Scientist: The target is a pentapeptide repeat-containing protein, with this sequence: MNNDELRKILEAHKVWVDSMGEKGRKANLSGANLRGADLRGANLRGANLRGADLPDHTFVIMGEIYPITITNGEYLRAGCQHHSVEKWRKFSKEEIVDMDGRKALEFYPRLLDILDFYLGKGERPDWLDNTGQ

The starting minibinder is: PSFKELAQEYGELMRRGEYDSERTKALAEEMSRRSPEFAKLDRLRRKKREKIVKDPDLQENFQYHLQRIAQIEKQREKARQ

Predicted structure:
């Protein structure tokens, strides 16, 4: 699949997401060769990626309490929150609570574990060291 | 209660399929009063009726928008001080 085809599919998919399915077209990337593709910034919610060859360091993670995608090793989307991996590792407690309250706060250490597993160990905010509560 | 707290409860009710309960209707009415964006989202939800409950992709799409609207409303609350 060339980059122009992918861009058009992702643009139509964004319209589908933004319009609650009223407009655009849900991405069908089934079996697509996406190695080398730039997926940073894409919202892959609802896209069909069955059998696709994803770019390096790109993961679609099902079964967590938030849908999670990691794109090109640089961005993570959890639910409606889309931020760089670097930013995710630097959020304050208040910022995490602002995202989705206690649910987000309790999940955040696991989100960092997911990042560490797929992308290698990185920094964690100091306020997590105080977890002996 | 904050708009975010209402949205969290409303989102849980939607995931459990409690689409027509008295509590769901009360939340939708209050949230529509507070947020023009939510009022628009709720009109689309009512138009699509059972599709959102039965279609996992539309359910997740709905949850995505609900969370985005809650962030907008939180920013508005901060701006009002």
């Amino acid at each position: 699949m060339n980059n122009d085809e992918l861009r058009k599919i992702l643009e139509a998919h964004k319209v589908w997401v933004d319009s609650m399915g009223e407009k655009g077209r849900k991405a069908n990337l089934s079996g697509a060769n996406l190695r080398g593709a730039d997926l940073r910034g894409a919202n892959l919610r609802g896209a069909n990626l069955r059998g696709a060859d994803l770019p390096d360091h790109t993961f679609v993670i099902m079964g967590e309490i938030y849908p999670i995608t990691i794109t090109n090793g640089e961005y993570l989307r959890a639910g409606c929150q889309h931020h760089s991996v670097e930013k995710w590792r630097k959020f304050s407690k208040e910022e995490i609570v602002d995202m989705d309250g206690r649910k987000a706060l309790e999940f955040y250490p696991r989100l960092l574990d997911i990042l560490d597993f797929y992308l290698g160990k990185g920094e964690r905010p100091d306020w997590l060291d105080n977890t002996g509560q | 209660p904050s708009f975010k707290e209402l949205a969290q409860e409303y989102g849980e009710l939607m995931r459990r399929g409690e689409y027509d309960s008295e509590r769901t209707k009360a939340l939708a009415e209050e949230m529509s009063r507070r947020s023009p964006e939510f009022a628009k989202l709720d009109r689309l939800r009512r138009k699509k009726r059972e599709k959102i409950v039965k279609d996992p992709d539309l359910q997740e799409n709905f949850q995505y928008h609900l969370q985005r609207i809650a962030q907008i409303e939180k920013q508005r609350e901060k701006a009002r001080q």

Colleague: Every structure and outcome here is a prediction from a modelled interface, not a measurement.

Scientist: The first step changes binder Lys4 to Phe, Leu44 to Tyr, Glu60 to Leu and Tyr64 to His. On the target, Lys4 touches Asp100, Leu44 meets Met20 and Glu22, Glu60 forms a salt bridge with Arg45, and Tyr64 lies against Val17, Arg45 and Cys80. What happens?

Colleague: The set is predicted to be deleterious, so the starting design remains the template, the one we build on. The variant cannot be placed reliably. Leucine cannot keep the salt bridge, but no single replacement can be blamed.

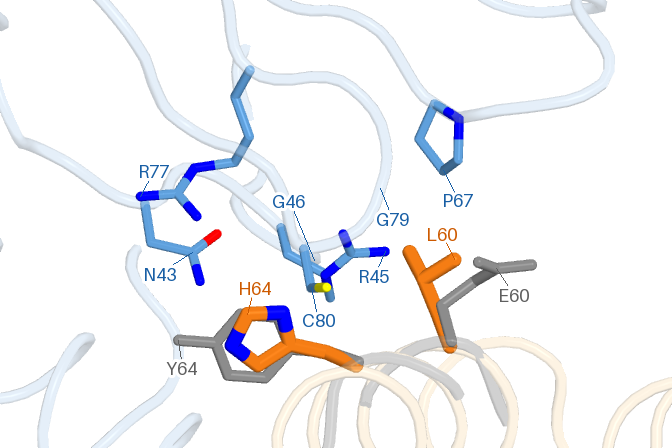
Binder Tyr64 to His and Glu60 to Leu, overlaid on the earlier pose near target Arg45 and Cys80, with old side chains gray, new ones orange and target residues blue. Only one of the repeated predictions is pictured each time, with dashes for its possible hydrogen bonds; only those that persist from model to model count as bonds in the text.

Scientist: Binder Asp57 pairs with target Lys26 and touches Gly46. What about Asp57 to Tyr?

Colleague: The calculation disfavors it, and the template stays. There is no trustworthy pose, though trading a small acid for a bulky neutral ring presumably sacrifices the charge pair.

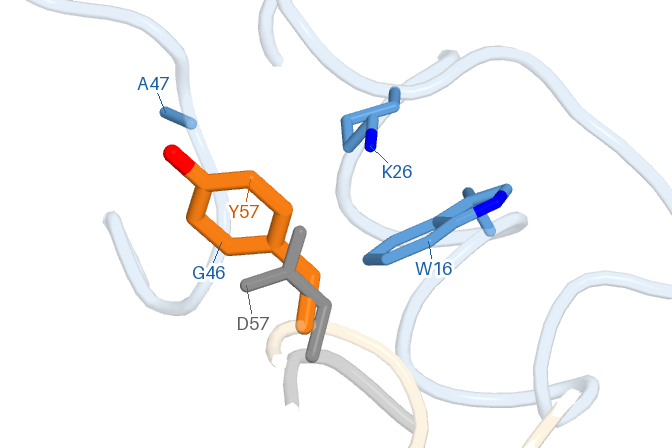
Binder Asp57 to Tyr, with target Trp16, Lys26 and Gly46.

Scientist: And Lys4 to Leu alone, where the binder's first helix meets target Asp100?

Colleague: The modelled interface improves greatly, and this becomes the template. Leu4 still rests against Asp100. The lysine makes no salt bridge there, so leucine may supply the same packing without the cost of drawing a charge out of water.

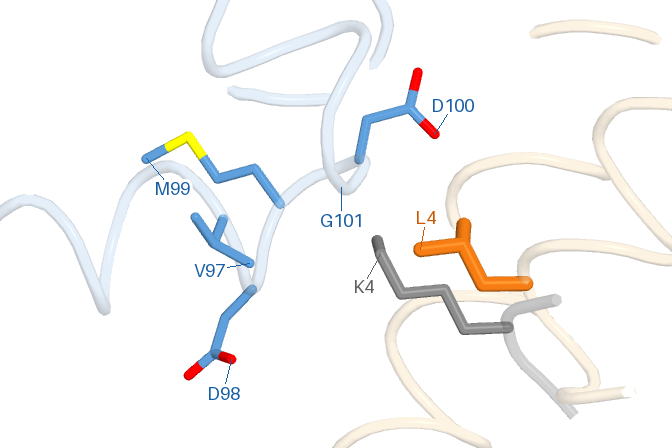
Binder Lys4 to Leu, beside target Met99, Asp100 and Gly101.

Scientist: Phe62, in the binder's fourth helix, leans on target Met20. How does Phe62 to His fare?

Colleague: It is strongly disfavored by the calculation, so Phe62 stays. Histidine still reaches Met20, but binder Lys48 loses its contact with that residue. A smaller, more polar ring probably makes a poorer cover for the oily methionine.

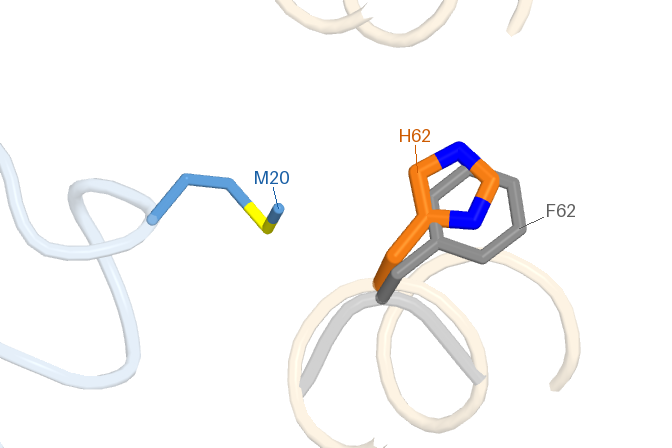
Binder Phe62 to His, next to target Met20.

Scientist: The binder's own Glu22, in its second helix, has no lasting contact with the target. What does Glu22 to Pro do?

Colleague: It is predicted to be neutral and is not kept. Proline makes no contact either. It often disrupts helices, but this position appears to tolerate it.

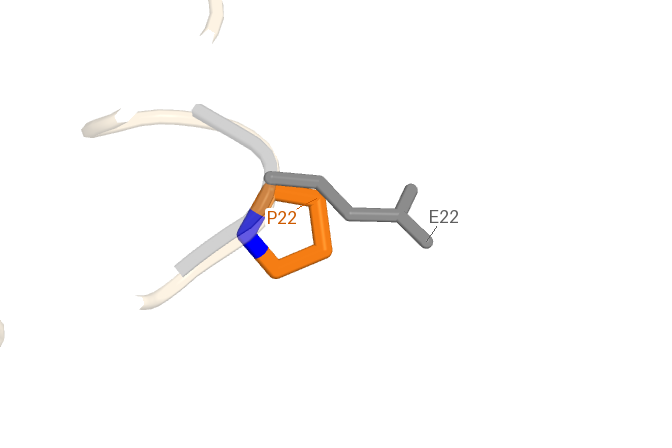
Binder Glu22 to Pro, with no target residue near enough to draw.

Scientist: What about Leu41 to Pro, in the binder's third helix, where leucine touches target Met20?

Colleague: The modelled interface deteriorates sharply, and Leu41 is retained. Proline has no stable contact, binder Leu44 loses target Glu22, and binder Lys48 loses both Met20 and Glu22. Lacking a backbone amide hydrogen, proline may distort the helix and shift those neighbors.

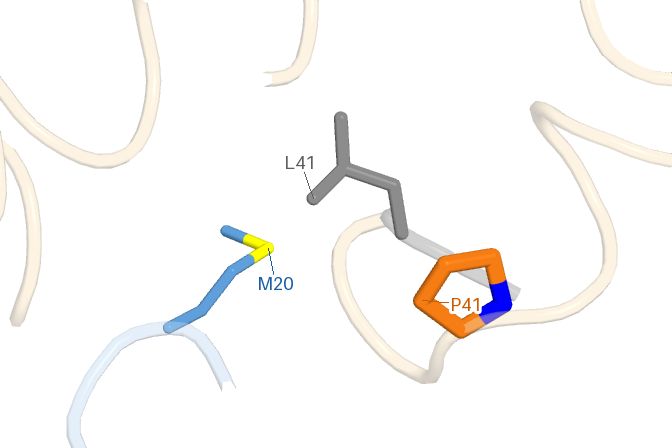
Binder Leu41 to Pro, shown with target Met20.

Scientist: Binder Asn61 hydrogen-bonds to the backbone of target Trp16 and Val17, and sits against both and Met20. What comes of Asn61 to Val?

Colleague: That replacement is predicted to be beneficial and joins the template. Valine gives up the hydrogen bonds but keeps all three neighbors. In such nonpolar surroundings, those bonds may not repay the cost of burying an amide.

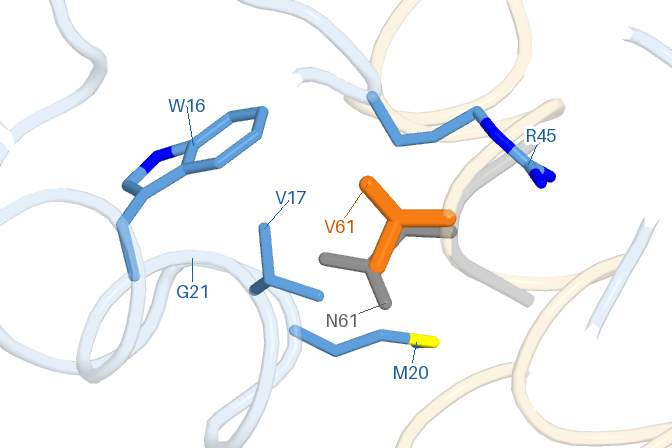
Binder Asn61 to Val, among target Trp16, Val17 and Met20.

Scientist: Binder Lys47 forms a salt bridge with target Glu22. How about Lys47 to Arg?

Colleague: The calculation is indifferent, so the template is unchanged. Arginine preserves the bridge, and binder Ile52 gains contact with target Met20. Either positive side chain seems to serve.

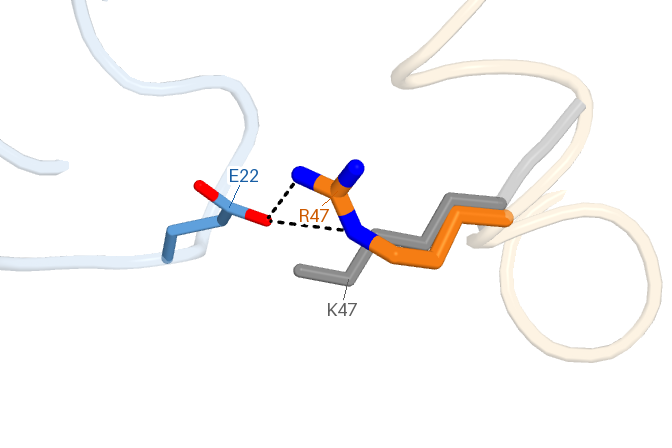
Binder Lys47 to Arg, beside target Glu22.

Scientist: This step combines binder Leu44 to Met, Ile52 to Val, Leu58 to Phe and Gln71 to Lys. On the target, Leu44 touches Met20 and Glu22, Ile52 grazes Met20, Leu58 meets Trp16, and Gln71 hydrogen-bonds to Gln81. The result?

Colleague: It is predicted to be strongly deleterious and is dropped. Met44 keeps only Met20, Val52 has no lasting contact, Phe58 shifts to Met20, and Lys71 merely brushes Cys80 and Gln81. Binder Glu60 trades packing against target Arg45 for a bond to the Gly46 backbone, and binder Arg15 approaches target Lys103. Lost contacts and repulsion between like charges could both contribute.

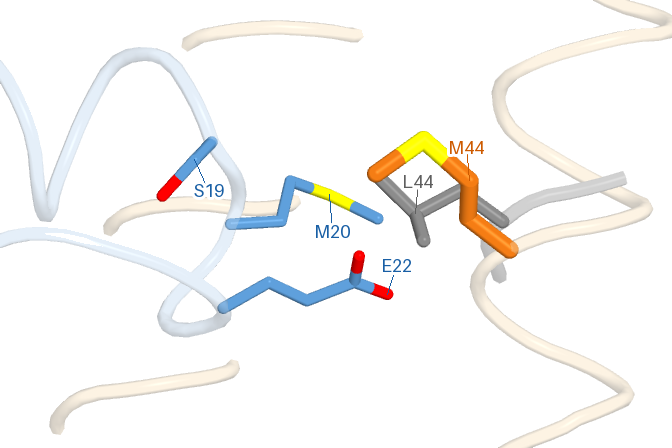
Binder Leu44 to Met, with target Ser19, Met20 and Glu22.

Scientist: With Val61 in the template, binder Phe62 still lies against target Met20. What does Phe62 to His do now?

Colleague: Again the calculation heavily disfavors it, and phenylalanine stays. This time no dependable pose emerges. The repeated result suggests that this position prefers a large nonpolar ring.

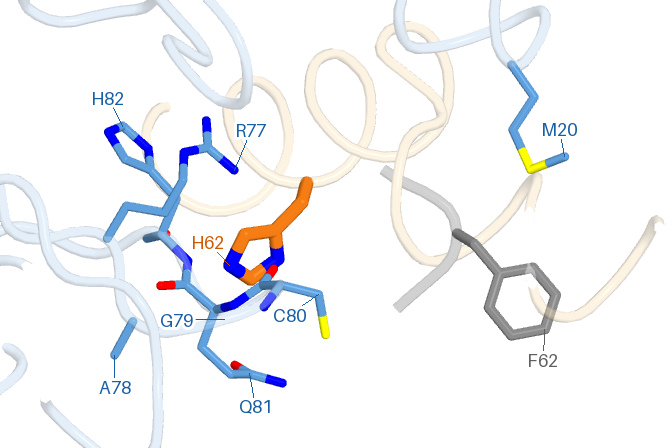
Binder Phe62 to His, overlaid on the earlier pose, with target residues including Met20 and Cys80.

Scientist: Next come binder Tyr64 to Gln, Gln67 to Leu, Gln71 to Lys and Lys74 to Ser. On the target, Tyr64 covers Val17, Arg45 and Cys80, Gln67 touches Cys80 and bonds to its backbone, Gln71 bonds to Gln81, and Lys74 rests on Asp98. How do they fare?

Colleague: The modelled interface deteriorates greatly, so none is kept. Gln64 bonds to target Asn43 and retains Cys80, but loses Val17 and Arg45. Leu67 touches target Tyr66 and Cys80 without the backbone bond, Lys71 still bonds to Gln81, and Ser74 loses Asp98. Binder Asp57 also stops resting against target Lys26. Thinner packing along the fourth helix is a plausible cause.

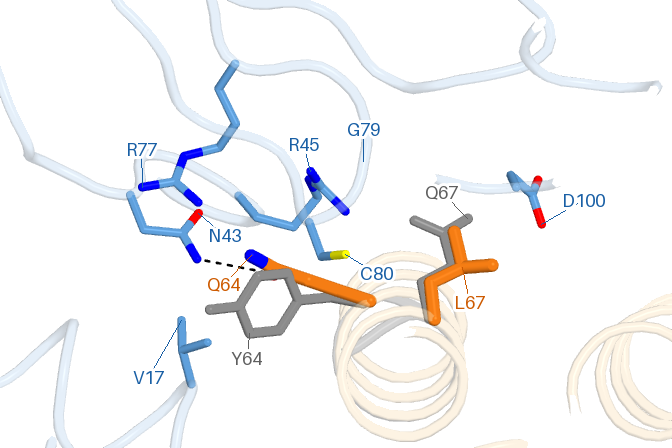
Binder Tyr64 to Gln and Gln67 to Leu, near target Val17, Asn43, Arg45 and Cys80.

Scientist: Consider binder Lys47 to Arg, Ile52 to Val, Leu58 to Ile and Phe62 to Ile. On the target, Lys47 pairs with Glu22, Ile52 skims Met20, Leu58 touches Trp16, and Phe62 meets Met20. What is predicted?

Colleague: The combination is disfavored by the calculation, and the template stands. Arg47 and Ile58 keep their partners, but Val52 loses contact, Ile62 hardly reaches Met20, and binder Leu44 lets go of target Glu22. Since Arg47 is neutral alone, reduced coverage of Met20 seems a likelier cause.

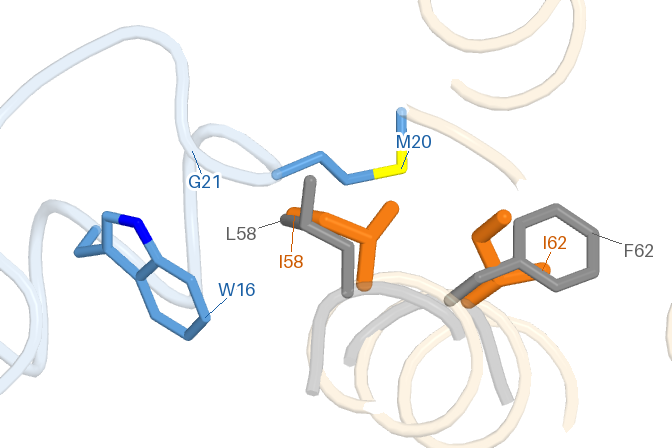
Binder Leu58 to Ile and Phe62 to Ile, with target Trp16, Met20 and Gly21.

Scientist: Binder Glu22 still has no regular partner on the target. What about Glu22 to Pro on this template?

Colleague: Once more it is predicted to be neutral and is left out. Proline stays clear of the target. Binder Glu60 gains a salt bridge with target Arg45, with no evident benefit.

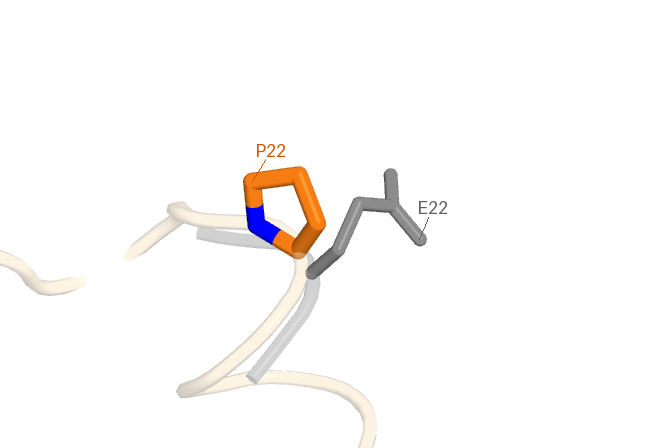
Binder Glu22 to Pro, with no target residue within drawing range.

Scientist: And Lys54 to Glu, at a position in the binder's third helix that lacks a stable target contact?

Colleague: The modelled interface is about the same, so Lys54 remains. Glutamate finds no partner either, which probably explains why reversing the charge matters so little.

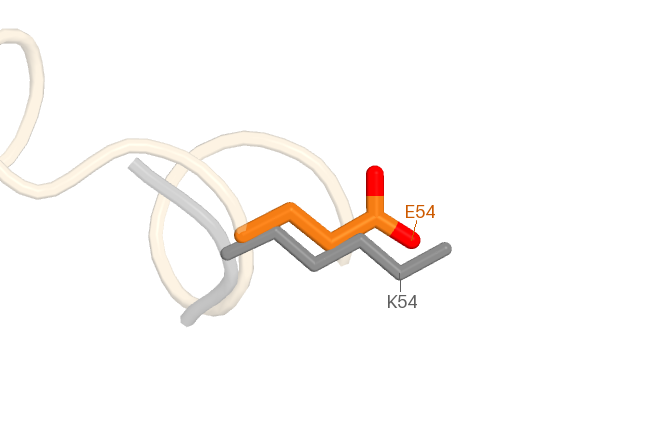
Binder Lys54 to Glu, with no target residue close enough to show.

Scientist: This step joins binder Glu22 to Pro, Lys47 to Arg, Lys51 to Glu and Lys74 to His. Positions 22 and 51 have no lasting contacts, while Lys47 pairs with target Glu22 and Lys74 touches target Asp98. What follows?

Colleague: The calculation favors the set, and all four enter the template. His74 both touches and hydrogen-bonds to Asp98, Arg47 keeps the salt bridge, and Pro22 and Glu51 stay off the target. The new bond may explain the gain, but neither His74 nor Glu51 is tested alone.

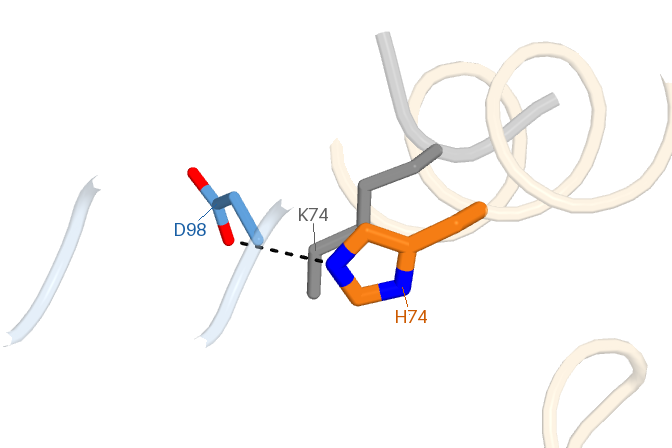
Binder Lys74 to His, beside target Asp98.

Scientist: Now take binder Leu4 to Lys, Arg47 to Lys, Glu51 to Lys and His74 to Lys. On the target, Leu4 touches Asp100, Arg47 pairs with Glu22, and His74 bonds to Asp98, while Glu51 has no partner. How does that compare?

Colleague: It is predicted to be highly deleterious, and the template holds. Lys4 and Lys47 keep those partners, Lys51 has none, and Lys74 touches Asp98 while bonding to the backbone of target Val97. Binder Gln8 loses its hydrogen bonds to target Asp100, and the binder's Glu60 backbone loses one to target Arg45. Given the large effect of Lys4 to Leu alone, undoing it probably accounts for much of the decline.

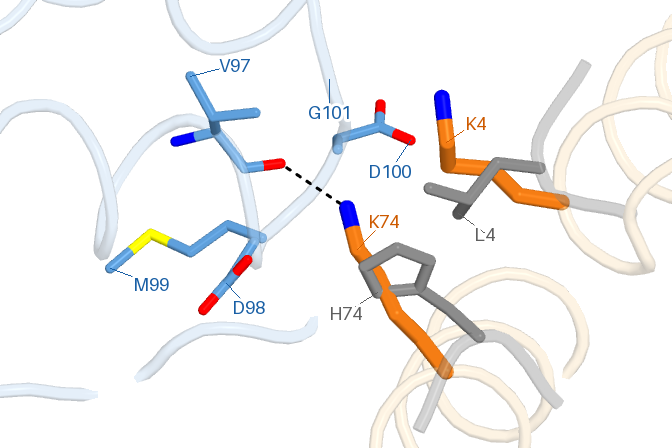
Binder Leu4 to Lys and His74 to Lys, near target Val97, Asp98 and Asp100.

Scientist: What of binder Leu58 to Phe, Glu60 to Tyr, Val61 to Tyr and Tyr64 to Ile? On the target, Leu58 meets Trp16 and Met20, Glu60 engages Arg45, Val61 touches Trp16, Val17 and Met20, and Tyr64 spans Val17, Arg45 and Cys80.

Colleague: The modelled interface deteriorates markedly, and the set is discarded. Phe58 adds target Gly21, and Tyr60 lies against target Arg45 and Pro67. Tyr61 leaves Met20 and bonds to target Asn43 and the Arg45 backbone, while Ile64 touches only target Gly79 and Cys80. Binder Leu41 also loses Met20, and binder Arg15 nears target Lys103. The added rings may crowd the site and shift the binder.

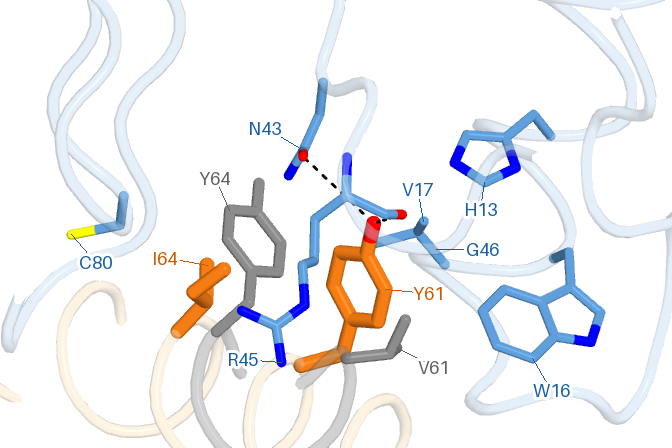
Binder Val61 to Tyr and Tyr64 to Ile, with target Trp16, Val17, Asn43, Arg45 and Cys80.

Scientist: Another step makes binder Leu58 to Phe, Tyr64 to Phe, His65 to Tyr and Gln67 to Glu. Leu58 and Tyr64 start with those same contacts, His65 bonds to the target's Val17 backbone and touches Asp18, and Gln67 bonds to the target's Cys80 backbone. What happens?

Colleague: The calculation strongly disfavors it, so nothing carries over. Both phenylalanines keep the earlier partners. Tyr65 adds a bond to the target's Asp18 backbone and contacts with Val17 and Met20, and Glu67 adds a salt bridge to target Arg45. These contacts do not explain the decline.

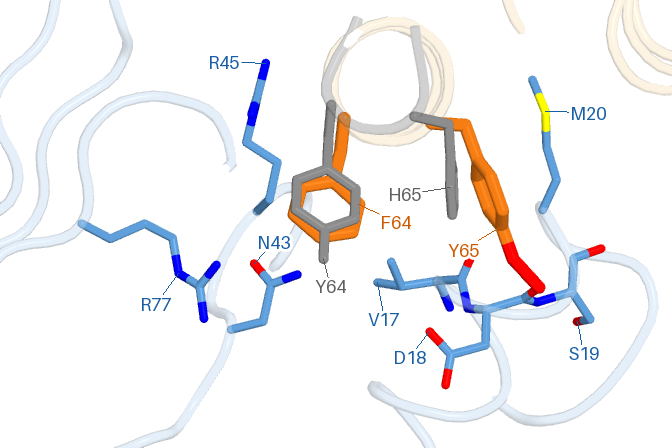
Binder Tyr64 to Phe and His65 to Tyr, near target Val17, Asp18, Met20 and Arg45.

Scientist: Which design comes out best overall?

Colleague: The one carrying Lys4 to Leu, Glu22 to Pro, Lys47 to Arg, Lys51 to Glu, Asn61 to Val and Lys74 to His. Its interface is confidently modelled and predicted to be far better than the starting one. Its sequence is: PSFLELAQEYGELMRRGEYDSPRTKALAEEMSRRSPEFAKLDRLRRRKREEIVKDPDLQEVFQYHLQRIAQIEHQREKARQ

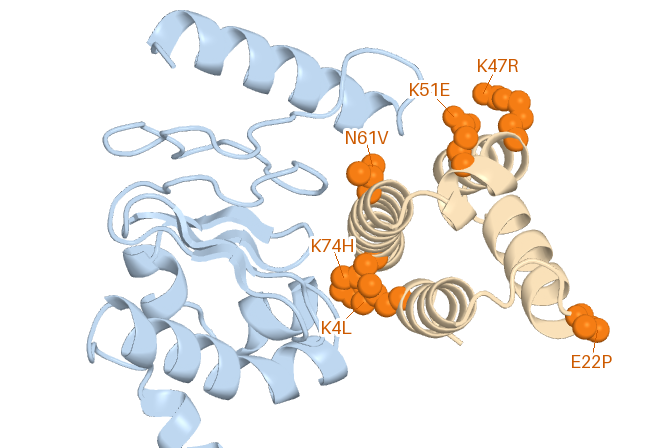
The whole final complex, with the target pale blue, the binder pale orange and side chains that differ from the start as orange spheres.

Scientist: So what does this target want from a binder?

Colleague: The predictions favor a nonpolar cradle for target Met20, built from binder Leu41, Leu44, Leu58, Val61 and Phe62, with the compact Val61 also meeting target Trp16 and Val17. They prefer leucine to lysine at binder position 4, despite the charge on target Asp100. Leu4, Val61 and Phe62 have the clearest support from single replacements.

Around that core, the favored design places binder Asp55 and Asp57 against target Lys26, a positive residue at 47 against target Glu22, and His74 and Lys78 against target Asp98. Binder Tyr64 spreads its ring across target Val17, Arg45 and Cys80, while binder Gln8, His65, Gln67 and Gln71 hydrogen-bond to the target's backbone.

In the binder, the predictions argue against proline at 41, histidine at 62 and tyrosine in place of Asp57. Less certainly, because the replacements come in groups, they discourage trimming the side chains around target Met20 or adding several bulky rings to the binder's fourth helix, even when that creates new contacts.